The starting design was a 229-residue antibody Fv modelled against an HMA domain-containing protein from Bifidobacteriaceae. Nothing was measured at the bench: all structures and effects on binding were computed.

Target, possibly one domain of the full protein: MNTATLKLDTLTCPSCMLKIEAAARNVPGVDQDTVHVSFANSKVTFRFDEDLTDAQTVAHAIEKVGYPVLSTRTAAQR

Starting design: VH: EVQLQQSGPELVKPGASVKMSCKASGYNIKYFAIHWNKQSHGKSLEWIGYIFAGKDLRGYNHKFKGKATLTVDKSSSTAYMDVRTLTSEDSAVYYCGREDPPVIDYWGQGTTLTVSS VL: DVLMTQTPLSLPVSLGDQASISCRSSQTPLGRSQNKSFEWYLQKPGQSPKLLIYKVSNRESGVPDRFSGSGSGTDFTLKISRVEAEDLGVYYCFQMLKNTNTFGGGTKLEIK

Here is the predicted structure of the unmutated complex.
């Protein structure tokens, strides 16, 4: 599994965290228990199976629920 | 049928504390932060803070830290605000509001607090 | 601390007039492009505030199209093309900046 970090457009709404988590968790191949949204840093981190999905697929899912993704970074397992 | 029903008016003496309530109905309070605002008579709105039950998070305007305390009881779907060490400057209408990102879309009717000797 | 300055403080009008309300912020709203966190609320006498405009220029559901919002940088404007009696009240600009969320001082729209 790999780790992804998504930088979001600045979050101003605490309630957004739950919508973003749900969008990421709904992507097949995402390890649901590893999805974390930092309100302070406007970042999402998660682990995923690179055979099933990638960071861009998760980024698109998050953008579809209204939260622009400014950048993605993928790292080998940590 | 989203509603925020606030507790009734309060008349209290200086130095006391008051706890006011904001009961949410028509939705699950766990998924939406509740913001609190103060409006002194004839003045603008002033943001106090938020509480987000779903993440056990809260944030305060620095001007209200130590003055206001926000809590929530998820089982009764009720948010609370305690205002301590009351002075006449605390006399105001206090509003709760639901955050449905990116906005505050529903407001309670307000709780009038009068601090008088 | 963020300062939000609304002008004018009082705006007397006749029904049917155009009205324009300005809000100047000491800090650029958070968010990029169409996601700027900047809102307008109307508080009618004896009522709680109601949302009119979000993200600078988007009308909330049920808000008449005579209301329009615009702005960039630190300068924002709410316009009403033809004032009706139901539009009277106090208008507030609002900016979410995490723990420094700030309302403007208000603009009272009232009959001459």
């Amino acid at each position: 599994m790999n780790t992804a970090t998504l930088k979001l457009d600045t979050l101003t709404c605490p309630s957004c965290m739950l919508k973003i988590e749900a969008a990421a968790r709904n992507v097949p191949g995402v390890d649901q228990d590893t999805v974390h949204v930092s309100f302070a840093n406007s970042k999402v981190t998660f682990r995923f199976d690179e055979d099933l999905t990638d960071a861009q697929t998760v980024a698109h899912a998050i953008e579809k629920v209204g939260y622009p993704v400014l950048s993605t970074r993928t790292a080998a397992q940590r | 049928e989203v509603q925020l029903q606030q507790s009734g008016p309060e008349l209290v003496k200086p130095g006391a504390s008051v706890k006011m309530s904001c009961k949410a109905s028509g939705y699950n309070i766990k998924y939406f932060a509740i913001h609190w605002n103060k409006q002194s008579h004839g003045k603008s709105l002033e943001w106090i803070g938020y509480i987000f039950a779903g993440k056990d998070l809260r944030g305060y305007n620095h001007k209200f830290k130590g003055k206001a305390t926000l809590t929530v009881d998820k089982s009764s779907s009720t948010a609370y605000m305690d205002v301590r060490t009351l002075t006449s400057e605390d006399s105001a209408v206090y509003y709760c509001g639901r955050e449905d990102p990116p906005v505050i879309d529903y407001w309670g009717q307000g709780t009038t607090l009068t601090v008088s000797s | 601390d963020v300062l939000m300055t609304q002008t004018p403080l009082s705006l007397p009008v006749s029904l049917g007039d155009q009205a324009s309300i300005s809000c100047r912020s000491s800090q650029t709203p958070l968010g990029r492009s169409q996601n700027k966190s900047f809102e307008w609320y109307l508080q009618k006498p004896g009522q709680s505030p109601k949302l009119l405009i979000y993200k600078v220029s988007n009308r909330e559901s049920g808000v008449p199209d005579r209301f329009s919002g615009s702005g960039s940088g630190t300068d924002f404007t709410l316009k009403i093309s033809r004032v009706e009696a139901e539009d009277l009240g106090v208008y507030y600009c609002f900016q979410m900046l995490k723990n420094t969320n700030t309302f403007g001082g208000g603009t009272k729209l009232e009959i001459k």

Binder residues carry the prefix H: (heavy chain) or L: (light chain), and target residues have none. Numbering is sequential along each chain.

The heavy chain sat over the target helix that includes P14 to E21. At its start, H:E99 lay against C13 and S15 and hydrogen-bonded to both the side chain and backbone of S15. The backbone of H:A33 also bonded to S15, while H:P101 covered C13, S15 and C16. H:A33, H:Y50 and H:F52 surrounded P14, with H:F52 extending to S15 and L18. Farther along, H:Y31 touched L18, H:K55 and H:L57 met M17, and salt bridges joined H:D100 to K19 and H:K55 to E21.

The light chain mainly held the neighbouring loops. L:L30 rested on T10 and T12, L:S37 and L:M96 on T12, and L:N35 on P68. L:R32 lay against D9 and L70, with a backbone hydrogen bond to D9, and L:K98 bonded to the backbone of F39.

## Variant 1

One would expect the H:Y50P variant to bind more weakly than the starting design. The CDR-H2 tyrosine had rested against P14, and with proline there the complex could not be placed reliably. Proline lacks both the aromatic ring and a backbone NH, so it may have cost contact surface and disturbed the local fold.

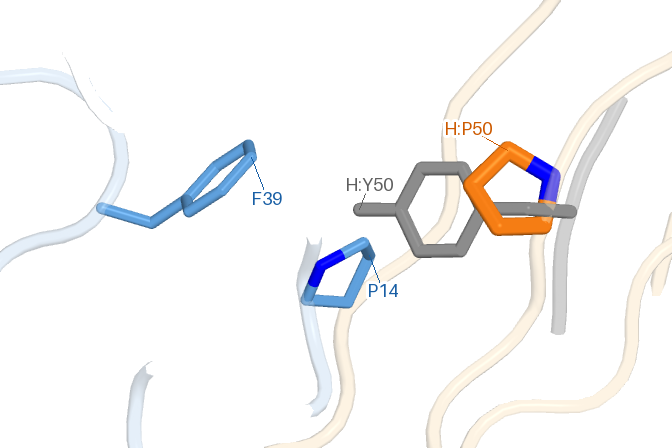
H:Y50P near P14 and F39, with the old side chain in gray, the new one in orange and target residues in blue. In every panel, a dashed line is a polar contact in that particular model; only those that persist from model to model count as bonds in the text.

## Variant 2

With H:P101F installed, the binder was predicted to be far inferior to the current lead, still the starting design. The compact CDR-H3 proline had fitted against C13, S15 and C16, whereas the variant had no dependable binding arrangement. Phenylalanine may have been too bulky, or the loop may have needed proline's rigidity.

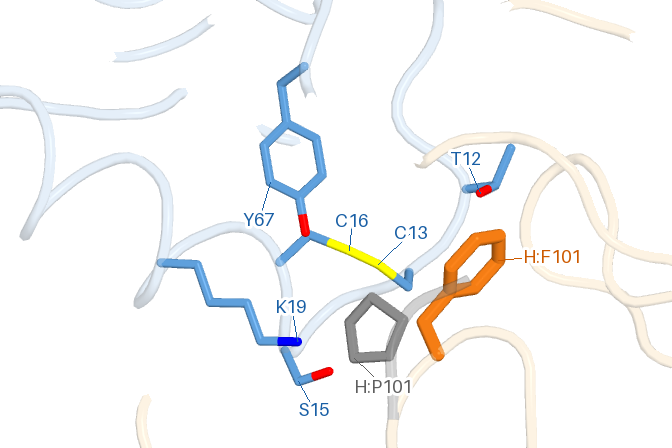
H:P101F beside target residues C13, S15, C16 and K19.

## Variant 3

The H:Y50Q + H:E99G + L:L30Q variant was expected to bind much less tightly than the current lead. Its position on the target was uncertain. Glycine removed the side chain that had hydrogen-bonded to S15, while polar glutamines replaced the ring on P14 and the leucine on T10 and T12. Any of these losses could have contributed.

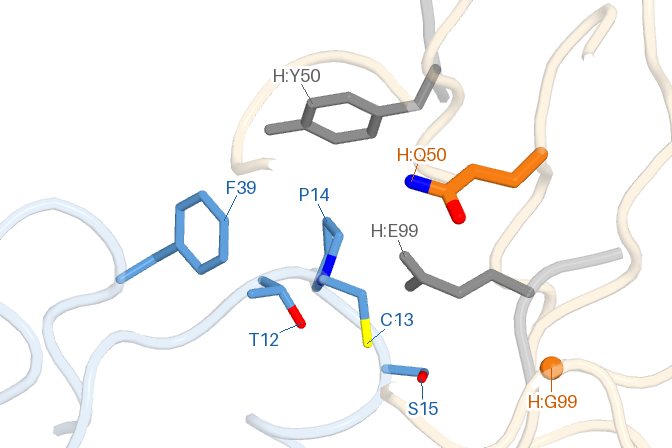
H:E99G and H:Y50Q with target residues C13, P14 and S15.

## Variant 4

The prediction for L:R32Y read: probably a neutral change. Tyrosine kept the backbone hydrogen bond to D9 but gave up arginine's packing against D9 and L70. Elsewhere, H:E99 gained contact with P14, L:M96 with C13 and L:K98 with L11, while H:E99 lost its backbone bond to S15 and L:S37 left T12. These shifts may have balanced out. The mutation was not kept.

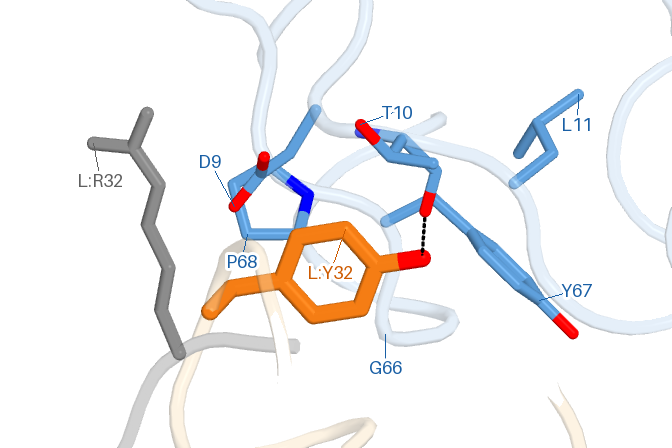
L:R32Y near target residues D9, T10 and P68, with the old binder laid onto the new pose.

## Variant 5

By the model's reckoning, H:Y31S + L:N35D + L:K98F was a weaker binder than the current lead. The short serine scarcely reached L18, where tyrosine had packed. L:D35 exchanged contact with P68 for a position near D9, where the like charges probably repelled. L:F98 lay against F39 and A40 but could not make lysine's hydrogen bond to the F39 backbone. L:M96 also picked up C13, and L:S37 lost T12. The new packing apparently fell short of covering the losses.

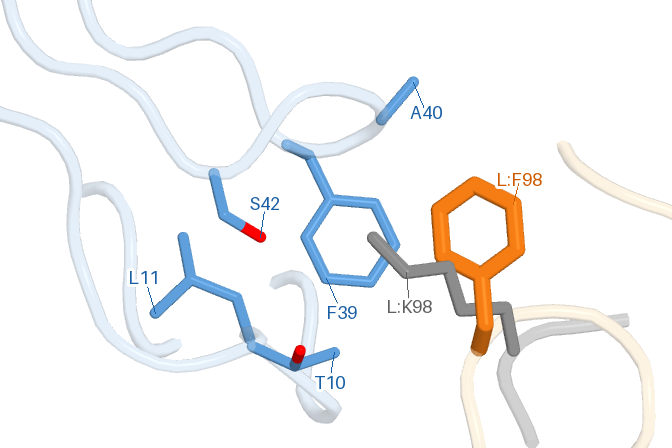
L:K98F among target residues L11, F39, A40 and S42.

## Variant 6

Provided H:F52L + H:K55Y + L:M96R was present, the binder's hold was predicted to tighten. Leucine preserved phenylalanine's contacts with P14, S15 and L18, and arginine sat on T12 as methionine had. H:Y55 replaced the salt bridge to E21 with a hydrogen bond and spread across M17, L18 and E21. A ring with a polar tip plausibly suited this hydrophobic patch bordered by an acid, although no mutation was tested alone.

Hydrogen bonds also formed from L:N35 to D9 and L:S37 to T12, while H:A33 lost P14 and H:D100 lost its salt bridge to K19. This variant became the current lead.

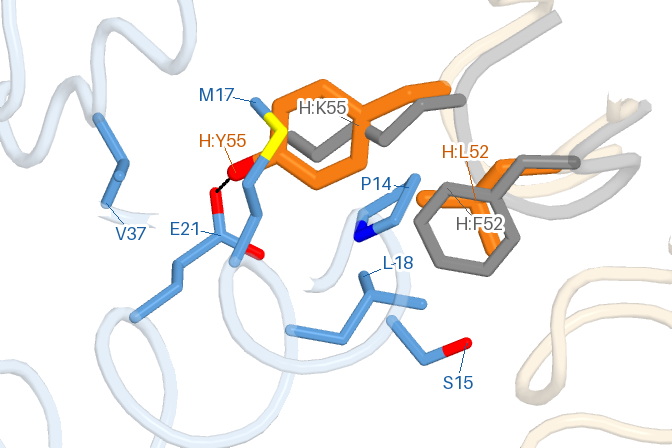
H:K55Y and H:F52L along target residues P14, S15, M17, L18 and E21.

## Variant 7

One would expect H:K30N + H:Y31R + H:E99D to bind far more weakly than the current lead. No trustworthy complex emerged. H:K30 had only grazed L18, but H:Y31 had packed against it, and arginine put a charge in its place. Aspartate kept the charge of H:E99 but, being one carbon shorter, may have failed to reach S15.

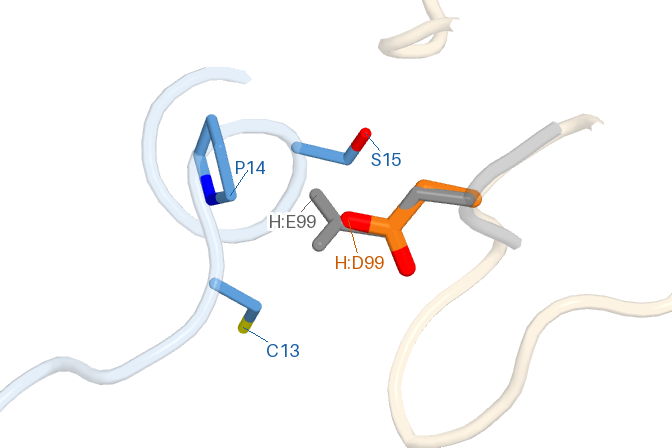
H:E99D beside target residues C13, P14 and S15.

## Variant 8

With H:Y31V + H:H35L + H:Y50M installed, the binder was computed to be much poorer than the current lead, and its placement was unreliable. Aliphatic side chains replaced the tyrosines on L18 and P14 and a histidine at the edge of P14. Hydrophobic character alone apparently could not stand in for this set of rings.

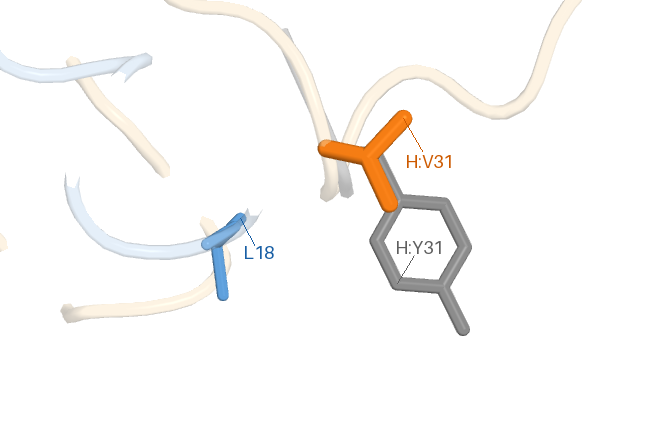
H:Y31V next to target residue L18.

## Variant 9

The L:R96H variant was expected to bind far less tightly than the current lead. Arginine had lain against T12, and with histidine no convincing fit was found. Since both methionine and arginine had made this contact, the CDR-L3 position may need a long, flexible side chain more than any particular charge.

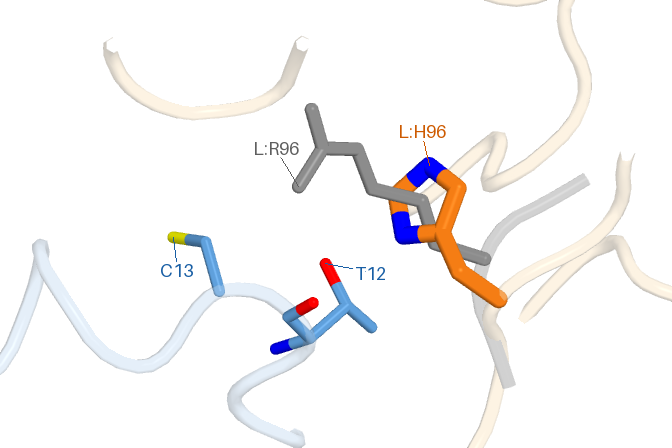
L:R96H near target residues T12 and C13.

## Variant 10

For H:Y50K, the prediction read: probably a much worse binder than the current lead. The tyrosine on P14 was gone, and the binding geometry was left unresolved. Aromatic rings often stack well on proline, and a flexible, charged lysine was presumably a poor substitute.

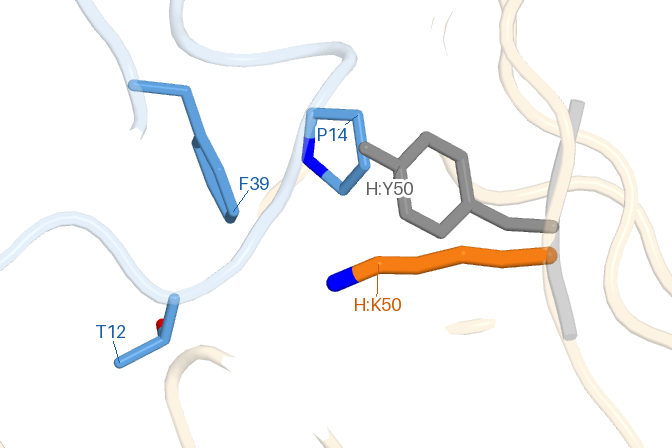
H:Y50K with target residues T12, P14 and F39.

## Variant 11

By the model's reckoning, H:Y31T + H:Y55L + H:P101T bound more weakly than the current lead. H:T31 hardly reached L18. H:L55 still covered M17 and L18 but no longer engaged E21. H:T101 hydrogen-bonded to K19, replacing proline's packing across C13, S15, C16 and K19. The light chain also lost the bonds from L:N35 to D9 and L:S37 to T12, along with the packing of L:K98 on F39. The new polar contact seemed too little compensation.

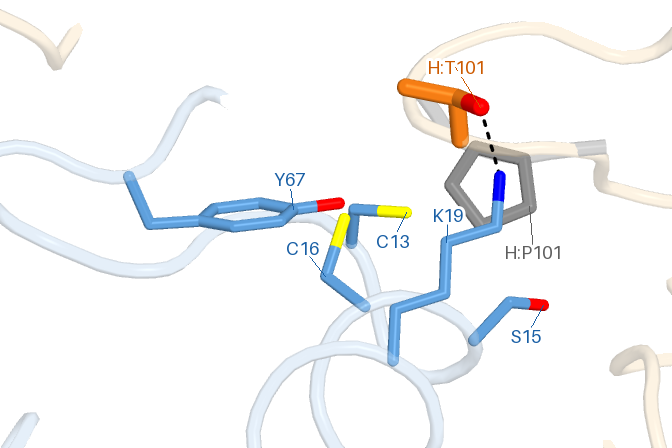
H:P101T beside target residues C13, S15, C16 and K19.

## Variant 12

Once H:A33R + H:L52F + H:Y55H was present, the binder's hold was predicted to loosen greatly relative to the current lead. The complex could not be modelled with confidence. Phenylalanine had fitted in the starting design, so suspicion fell more on the other mutations. Arginine may have crowded the backbone bond from H:A33 to S15, and histidine may have spanned M17, L18 and E21 less well than tyrosine.

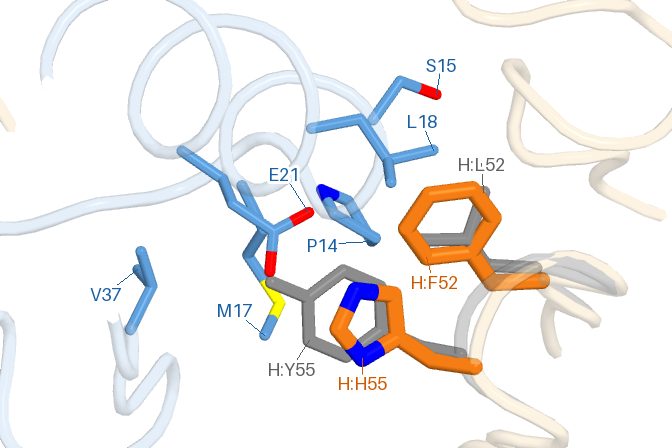
H:Y55H and H:L52F near target residues P14, M17, L18 and E21, with the variant laid onto the earlier design's pose.

## Variant 13

One would expect H:A33I + H:L57T + L:G31D to bind much more weakly than the current lead. With no reliable structure, the reasons were conjectural. Isoleucine added bulk beside the bond to S15, threonine shortened the side chain that had met M17, and aspartate brought negative charge to a position that had skimmed T10 and the acidic D9.

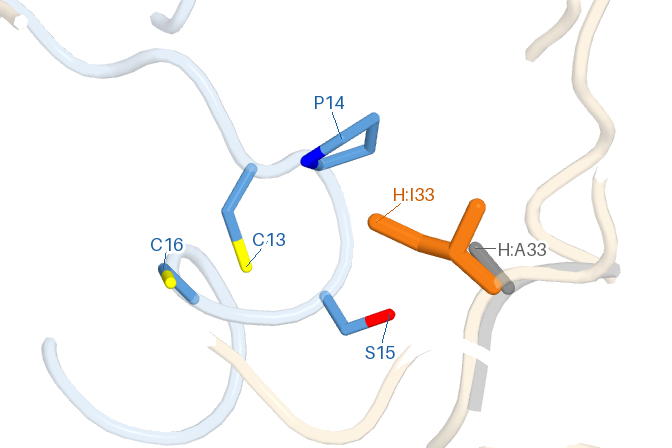
H:A33I near target residues C13, P14, S15 and C16, with the variant laid onto the earlier design's pose.

## Variant 14

With H:Y50Q + H:P102K + L:N35T installed, the binder was predicted to be far inferior to the current lead. Glutamine still touched P14, and H:K102, like the proline before it, only brushed C13. L:T35 lost asparagine's hydrogen bond to D9, L:R32 stopped packing against D9 and L70, and L:K98 lost its bond to F39. Meanwhile H:Y55 gained V37, and H:L57 gained P14 and F39. The pattern suggested a shift toward CDR-H2 at the light chain's expense.

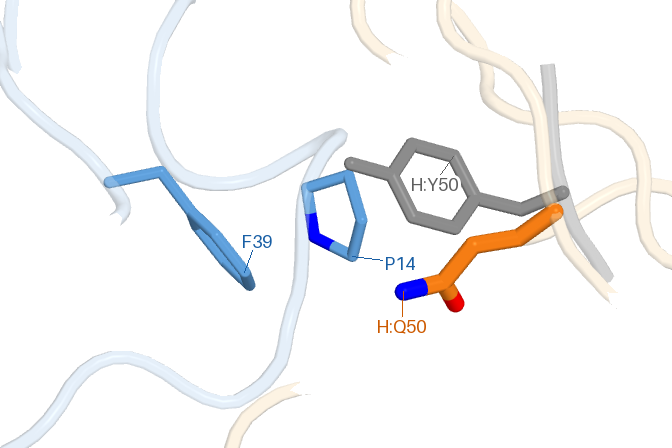
H:Y50Q beside target residues P14 and F39.

## Variant 15

The H:G54Y variant was expected to bind far more tightly than the current lead. Glycine had made no lasting contact, whereas tyrosine lay against L18 and hydrogen-bonded to E21. Its neighbour H:Y55 gained a bond to the backbone of M17, though L:N35 lost its bond to D9. The gain probably came from filling unused space with a ring for the exposed leucine and a hydroxyl for the nearby acid. The mutation was carried forward into the current lead.

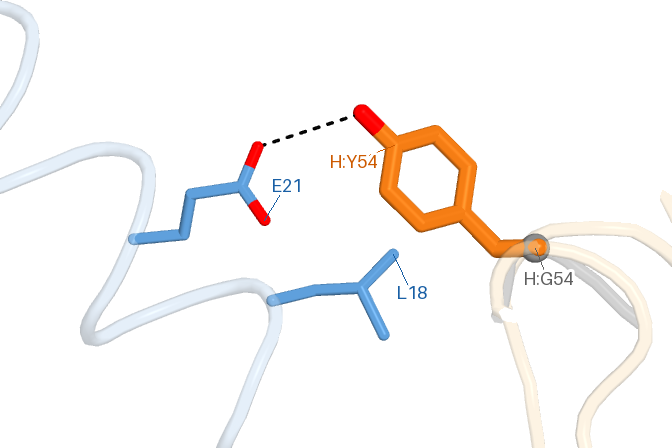
H:G54Y with target residues L18 and E21.

## Variant 16

For H:A33V + H:L52N + H:E99W, the prediction read: probably a far worse binder than the current lead. No credible placement emerged. Tryptophan removed the carboxylate that had engaged S15 and, with valine, added bulk at the start of the helix. Asparagine made the contact position for P14 and L18 polar. Crowding and lost interactions were both plausible causes.

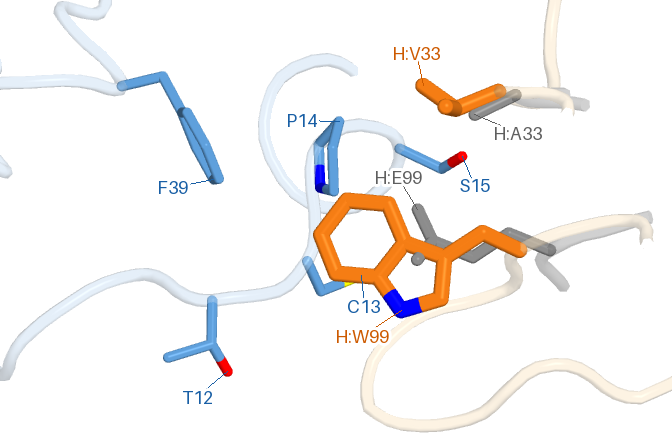
H:E99W and H:A33V near target residues C13, P14 and S15, with the variant laid onto the earlier design's pose.

## Variant 17

By the model's reckoning, H:F32H + L:S33A + L:T100Q was a stronger binder than the current lead. Histidine only grazed S15, as phenylalanine had, and neither light-chain position held a steady target contact before or after. The contacts did not explain the gain. All three mutations were kept.

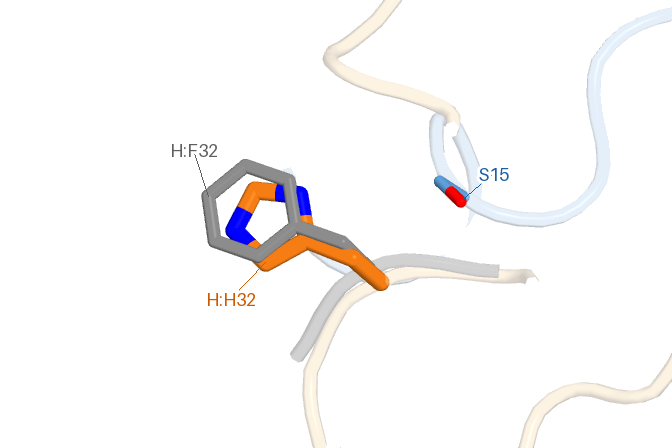
H:F32H next to target residue S15.

## Final design and lessons

Variant 17 was the best design overall, with a confidently modelled interface and far better predicted binding than the start. It carried H:F32H + H:F52L + H:G54Y + H:K55Y + L:S33A + L:M96R + L:T100Q.

Final design: VH: EVQLQQSGPELVKPGASVKMSCKASGYNIKYHAIHWNKQSHGKSLEWIGYILAYYDLRGYNHKFKGKATLTVDKSSSTAYMDVRTLTSEDSAVYYCGREDPPVIDYWGQGTTLTVSS VL: DVLMTQTPLSLPVSLGDQASISCRSSQTPLGRAQNKSFEWYLQKPGQSPKLLIYKVSNRESGVPDRFSGSGSGTDFTLKISRVEAEDLGVYYCFQRLKNQNTFGGGTKLEIK

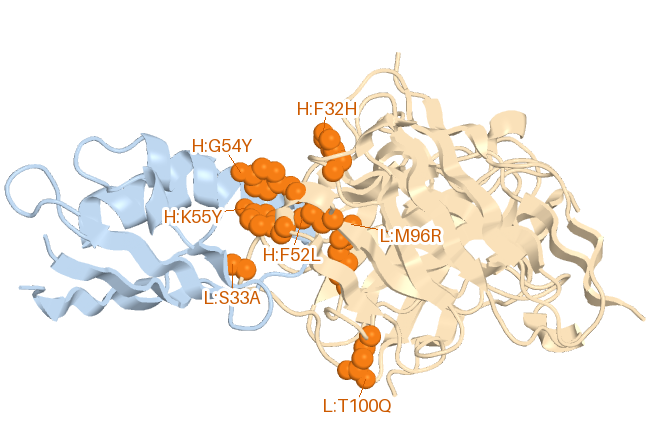
The whole final complex, with the target in pale blue, the binder in pale orange and side chains that differ from the start as orange spheres.

Along the target helix, the predictions favored hydrophobic cover for M17 and L18 combined with hydrogen bonds to E21. Tyrosines H:Y54 and H:Y55 supplied both, supported by H:Y31, H:L52 and H:L57. Only the benefit of H:Y54 was shown in isolation.

Around C13 to C16, they favored the original close fit: aromatic H:Y50 on P14, compact H:P101, and small H:A33 and acidic H:E99 bonding to S15. Every variant that altered one of these fared worse, though H:A33 and H:E99 were changed only in combinations.

On the light chain, the favored design had long, flexible side chains able to donate hydrogen bonds. L:R96 bonded to the backbone of T12, and L:K98 to S42 and the backbones of L11 and F39. L:R32, which bonded to D9 through its own backbone, tolerated tyrosine.

The predictions argued most directly against proline or lysine in place of H:Y50, phenylalanine in place of H:P101, and histidine in place of L:R96. More tentatively, they disfavored added bulk beside S15, shorter replacements for H:Y31 or H:E99, and negative charge near D9.